Mutations in a minibinder modelled against a Bacillota acetylglutamate kinase

This site asks a small helical protein to cover mixed chemistry: aliphatic and aromatic side chains lie among charged groups, beside the exposed backbone of the target's N-terminus. The target is acetylglutamate kinase from Bacillota, possibly a single domain of it, and the binder has 63 residues. Structures and outcomes alike are computed, so every statement about binding is a prediction from a modelled interface.

Target sequence: MLWEQHSAWTRMAITSIVFNLPDEKYTVNRLLRNPLDFGEALKPFYGDTIATNFAELLTKHLTLAADLVKAVIAGDNKKAEELEKNWYKNAEEIATLLGTINPFWSEEEWKRMLFEHLDFVKTEALDMINKDYEASIETYDKLEIQALEMADVMSNGIIKQFPCKFYC

Starting binder: SIIQKVILDNRILFYLEKQLEANALGDPKIRKKLEKKYKKTYKRYKKYMKKLSPKEKLKVIFR

Initially, binder helix 1 lies along target Q5, A8, W9 and M12 and reaches T27 and R30. In helix 3, binder L58 and F62 meet largely hydrophobic surfaces, while residues 60–63 hydrogen-bond to the backbone of target residues 1–4. Each step mutates the reference, meaning the best design so far, and is compared with it.

Step 1. F14L/E21H/K55E outperforms the starting design in silico and becomes the reference. Leucine at 14 keeps target A8 and exchanges Q5 for E4. Histidine at 21 gives up packing on target W9 and Y26 but hydrogen-bonds to D23 and T27. Glutamate at 55 stays on target I159 and shifts from F166 to Y167, gaining a hydrogen bond. Binder K59 also reaches target I159, while binder E17 loses its salt bridge to target R33. The new hydrogen bonds may help, but no single mutation can be credited.

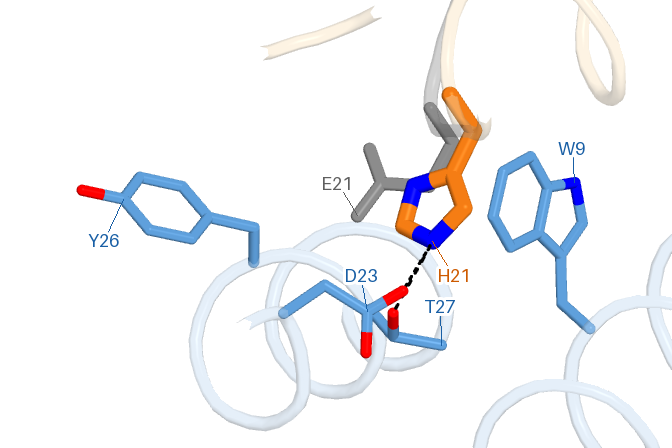
E21H near target W9, D23, Y26 and T27, with the old side chain gray, the new one orange and target residues blue. Each close-up shows one of several predicted models, with close polar atoms joined by dashes; the description keeps to bonds found in a majority of the models.

Step 2. L14R leaves predicted binding about the same, and leucine stays. Arginine packs on target E4 and Q5 in place of E4 and A8, forming no salt bridge with the glutamate. This helix 1 position appears to accept either a hydrophobic or a long charged side chain.

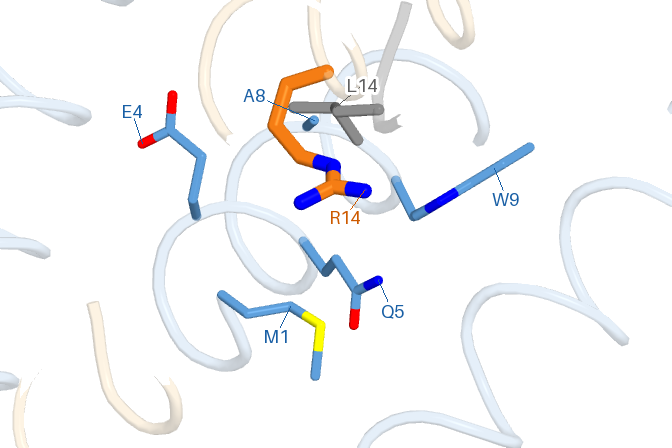
L14R with target M1, E4, Q5, A8 and W9.

Step 3. E17N performs on a par with the reference in silico and is not kept. Glutamate hydrogen-bonds to target Q5 and forms a salt bridge with R30; the shorter, neutral asparagine packs on W9 instead. Those polar links may contribute little, or the new packing may offset their loss.

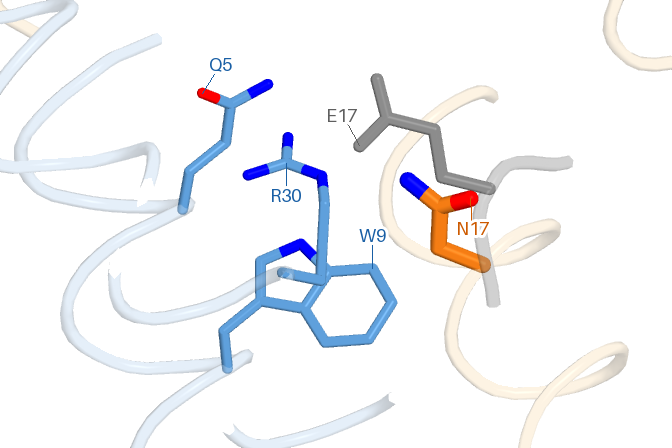
E17N with target Q5, W9 and R30.

Step 4. E55Q/F62W/R63Q is expected to be a far weaker binder and is discarded. Glutamine at 55 loses target Y167, and glutamine at 63 keeps backbone hydrogen bonds but loses the salt bridge to target D152. Tryptophan at 62 occupies much the same pocket as phenylalanine, including target F38, M154 and I158. Lost polar contacts or the bulkier ring could each be responsible.

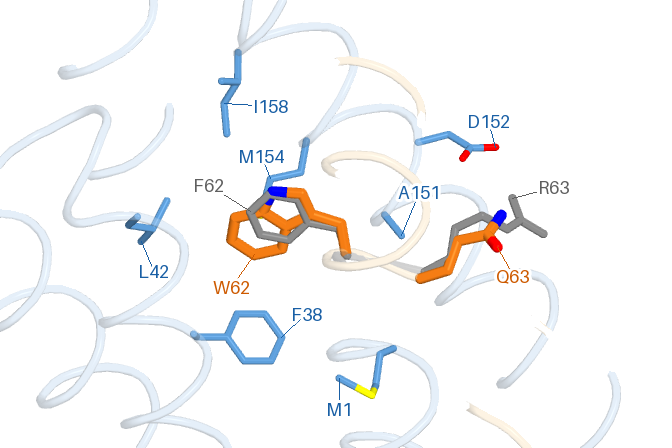
F62W/R63Q with target M1, F38, L42, A151, D152, M154 and I158.

Step 5. F62R is predicted to bind far worse, and phenylalanine remains. The original ring is enclosed by target L2, W3, F38, A41, A151, M154, S155 and I158. Arginine yields no reliable model of the complex, so its contacts cannot be read. Burying a charge in such nonpolar surroundings is a likely obstacle.

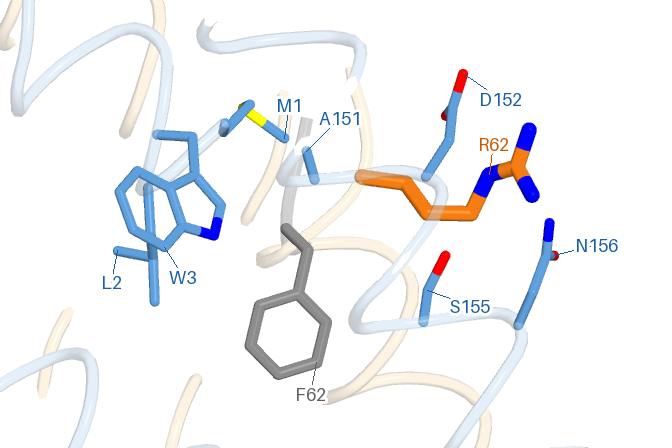
F62R with target M1, L2, W3, A151, D152, S155 and N156.

Step 6. E17A/L58F/K59S underperforms by a wide margin in silico and is dropped. In the reference, binder L58 nestles against target F45, S155, I158, I159 and F166, with binder K59 resting on I159. The mutant cannot be placed with confidence. A larger ring at 58, a shorter side chain at 59 and the removal of the polar group at 17 are all possible causes.

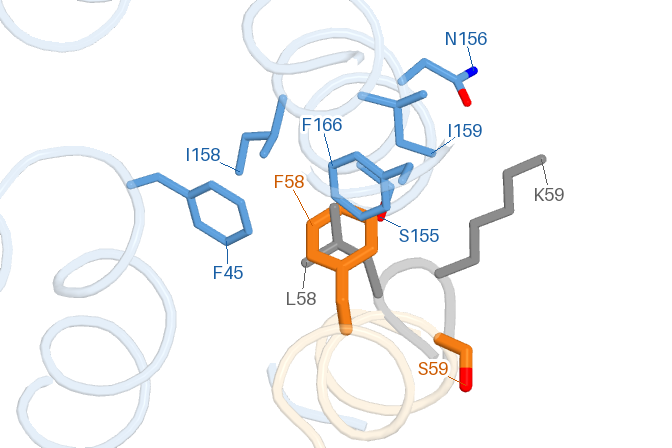
L58F/K59S with target F45, S155, N156, I158, I159 and F166.

Step 7. With E17D/L58K/K59F, predicted binding is much worse, and the reference stands. Again the binder's position is too uncertain to assign contacts. Lysine at 58 would bring a charge to the hydrophobic patch around target F45 and F166, a plausible penalty, though the other mutations are not separated from it.

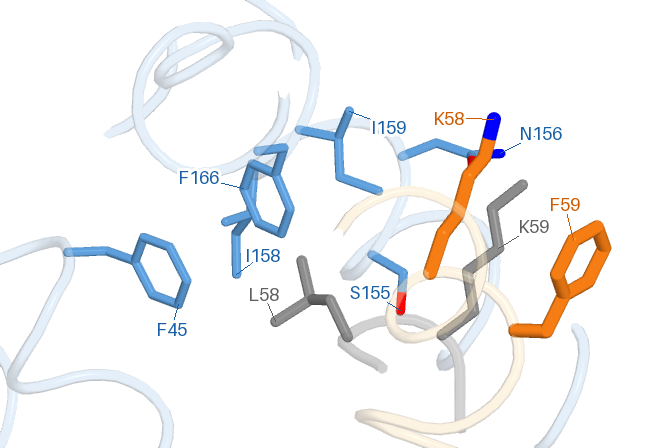
L58K/K59F with target F45, S155, N156, I158, I159 and F166.

Step 8. E55Q alone makes no appreciable difference in silico, so glutamate is retained. Glutamine preserves the packing on target I159 and Y167 and the hydrogen bond to Y167, and adds F166. The negative charge therefore seems dispensable, and this mutation by itself does not account for step 4.

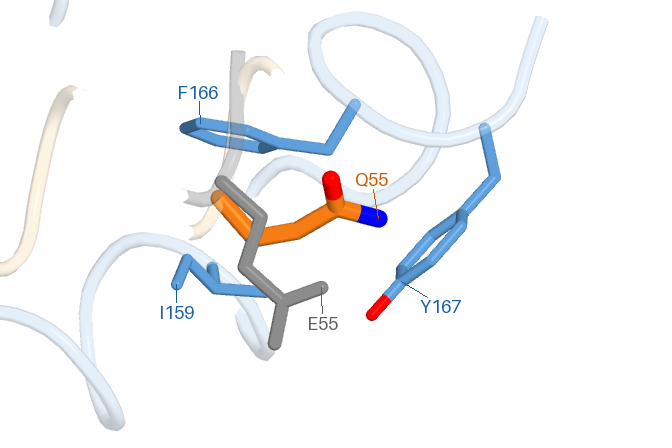
E55Q with target I159, F166 and Y167.

Step 9. R63Y is expected to be a stronger binder and is carried forward. At the binder's C-terminus, tyrosine replaces the salt bridge to target D152 with a hydrogen bond. It keeps the packing on target L148 and the backbone bond to E4, though not that to M1. An aromatic ring may cover the leucine better than a flexible charged chain does.

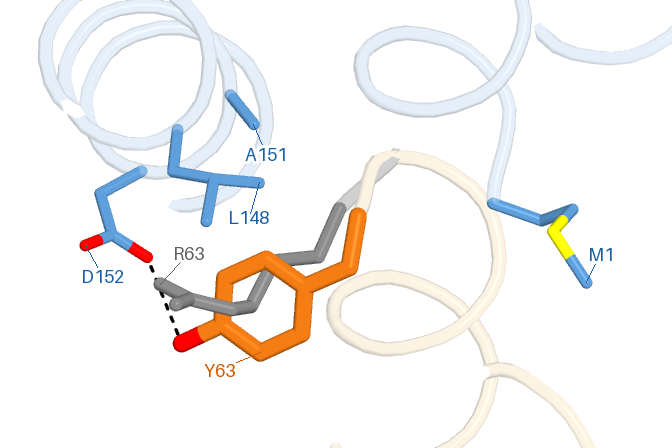
R63Y with target M1, L148, A151 and D152.

Step 10. K59E is predicted to bind far worse and is rejected. Lysine packs on target I159, presumably through its long aliphatic stem, whereas glutamate only grazes S155, N156 and I159. The lost packing seems modest for so large an effect, and the charge reversal may also matter.

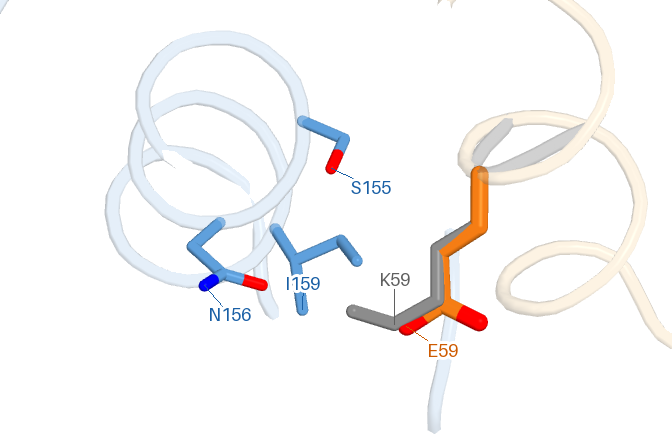
K59E with target S155, N156 and I159.

Step 11. F62W on its own underperforms severely in silico, leaving the reference unchanged. Tryptophan keeps the pocket contacts of phenylalanine and adds target L42, while binder E55 loses its packing on target Y167. The contacts alone do not explain the drop; the larger ring may fit poorly. This mutation could be enough to account for step 4.

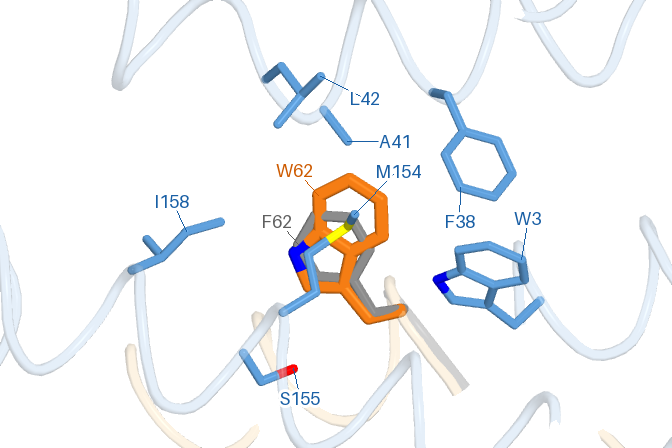
F62W with target W3, F38, A41, L42, M154, S155 and I158.

Step 12. E55A is expected to be a weaker binder and is not adopted. Alanine still touches target I159 but loses both the packing and the hydrogen bond with Y167; some helix 1 contacts also rearrange. Together with step 8, this suggests that position 55 benefits from a polar group able to reach that tyrosine.

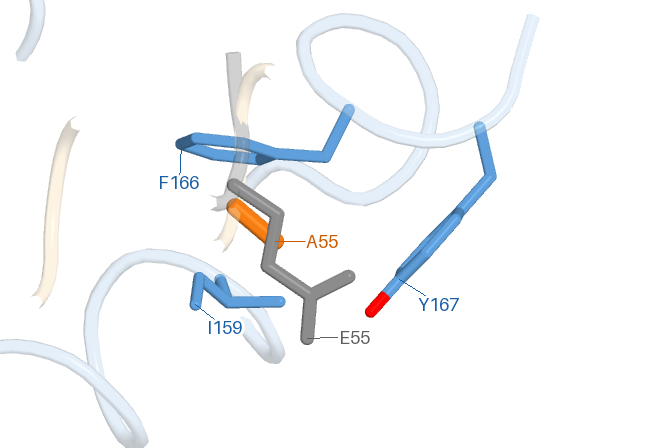
E55A with target I159, F166 and Y167.

Step 13. K18M is predicted to bind better and joins the reference. Lysine packs on target M12, whereas methionine covers both M12 and W9. Binder L14 also gains target W9, and binder H21 gains contacts with target Y26 and T27, although binder E17 loses hydrogen bonds. A flexible, uncharged side chain plausibly suits this nonpolar stretch of target helix.

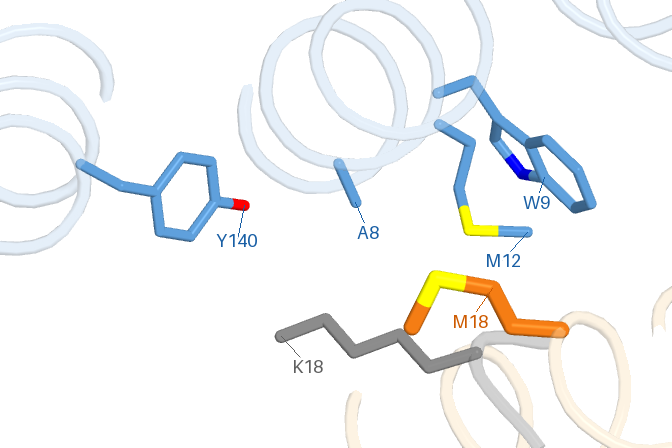
K18M with target A8, W9, M12 and Y140.

Step 14. L58V is expected to bind about as well as the reference, which keeps leucine. The smaller valine holds target F45, S155 and F166 but no longer reaches I158 or I159. The patch apparently tolerates a shorter aliphatic side chain.

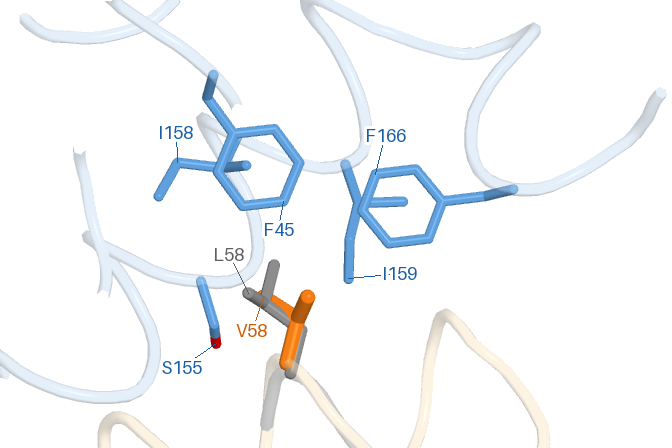
L58V with target F45, S155, I158, I159 and F166.

Step 15. N10A/L58V/Y63R underperforms in silico and is set aside. Alanine at 10 still touches target M1, and valine again loses I158 and I159. Arginine at 63 keeps target L148 and adds backbone bonds, with no salt bridge to D152. Binder L14, M18 and H21 all lose their packing on target W9, which may underlie the decline, but no one mutation is singled out.

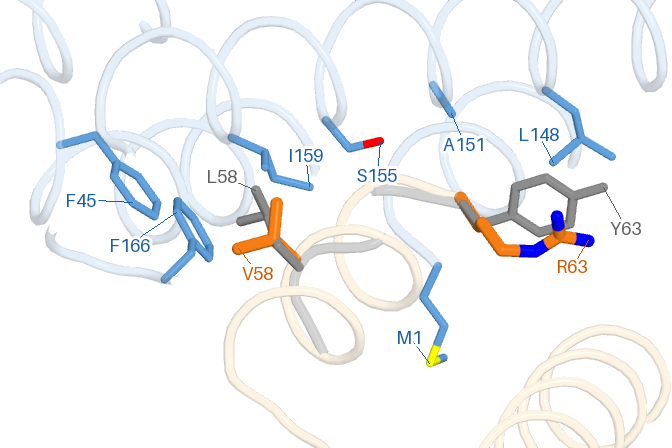
Y63R/L58V with target M1, F45, L148, A151, S155, I159 and F166.

Step 16. R11E/L58V/Y63R roughly matches the reference in silico and does not replace it. Glutamate at 11 turns a salt bridge with target E4 into a close approach of like charges, at no evident net cost. Positions 58 and 63 make the same contacts as in step 15. The comparison casts suspicion on N10A without isolating it, and suggests that tyrosine's advantage at 63 depends on context.

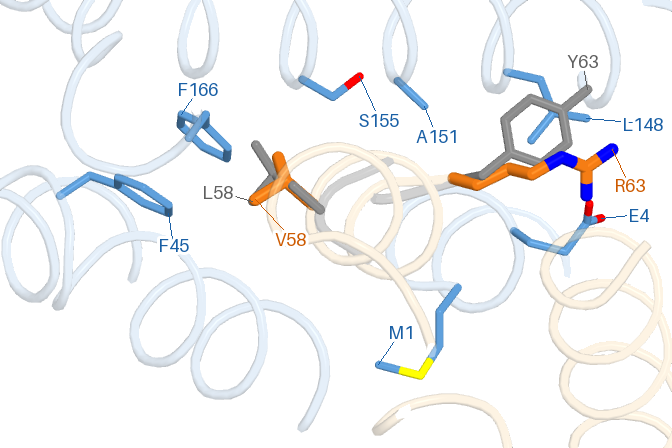
Y63R/L58V with target M1, E4, F45, L148, A151, S155 and F166.

Step 17. K59G/I61V/F62Y is predicted to bind far worse and is not retained. Glycine at 59 loses target I159 and may loosen helix 3. Valine at 61 preserves isoleucine's contacts with target M1 and L2. Tyrosine at 62 stays in the pocket but brings a hydroxyl into largely nonpolar surroundings. Positions 59 and 62 have each proved sensitive, so either could be responsible.

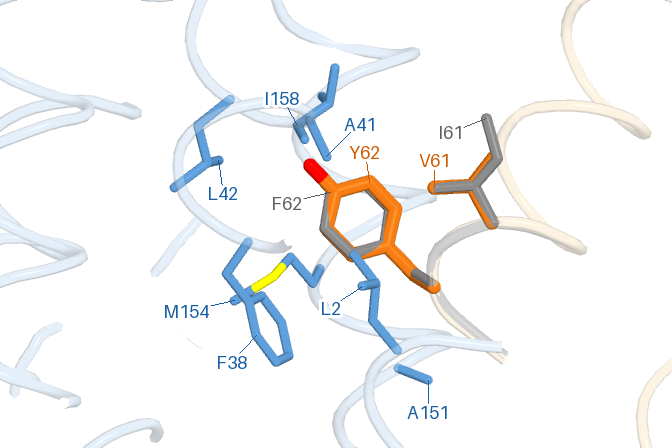
F62Y/I61V with target L2, F38, A41, L42, A151, M154 and I158.

The best design is that of step 13, carrying F14L/K18M/E21H/K55E/R63Y. Its interface is modelled with confidence, and it is predicted to bind far better than the starting design.

Final binder: SIIQKVILDNRILLYLEMQLHANALGDPKIRKKLEKKYKKTYKRYKKYMKKLSPEEKLKVIFY

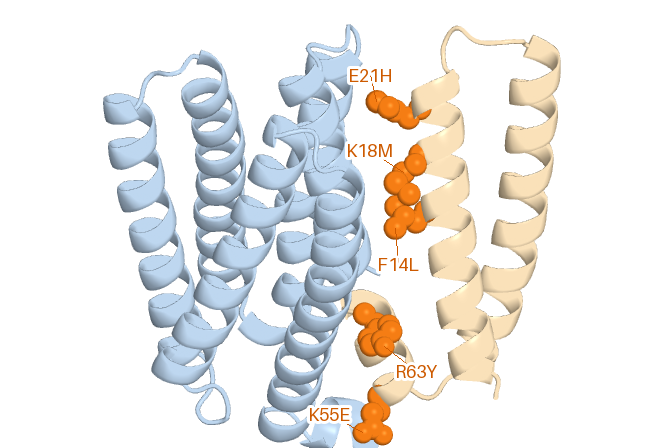
The final complex, with the target pale blue, the binder pale orange and side chains that differ from the start as orange spheres.

The predictions favor a binder anchored by phenylalanine at 62, in the pocket around target F38, M154 and I158, with residues 60–63 bonded to the target's N-terminal backbone. Nearby, they favor leucine or valine at 58 against target F45 and F166, lysine at 59 over I159, and glutamate or glutamine at 55 reaching Y167. Tyrosine at 63 suits target L148, though its hydrogen bond to D152 is absent from the final model. On helix 1, methionine at 18 is preferred over lysine against target W9 and M12, histidine at 21 hydrogen-bonds to target T27, and positions 14 and 17 allow some latitude.

The predictions disfavor arginine or tryptophan at 62, glutamate at 59 and alanine at 55. Phenylalanine or lysine at 58, serine, phenylalanine or glycine at 59, and tyrosine at 62 also warrant caution, although they appear only in combinations.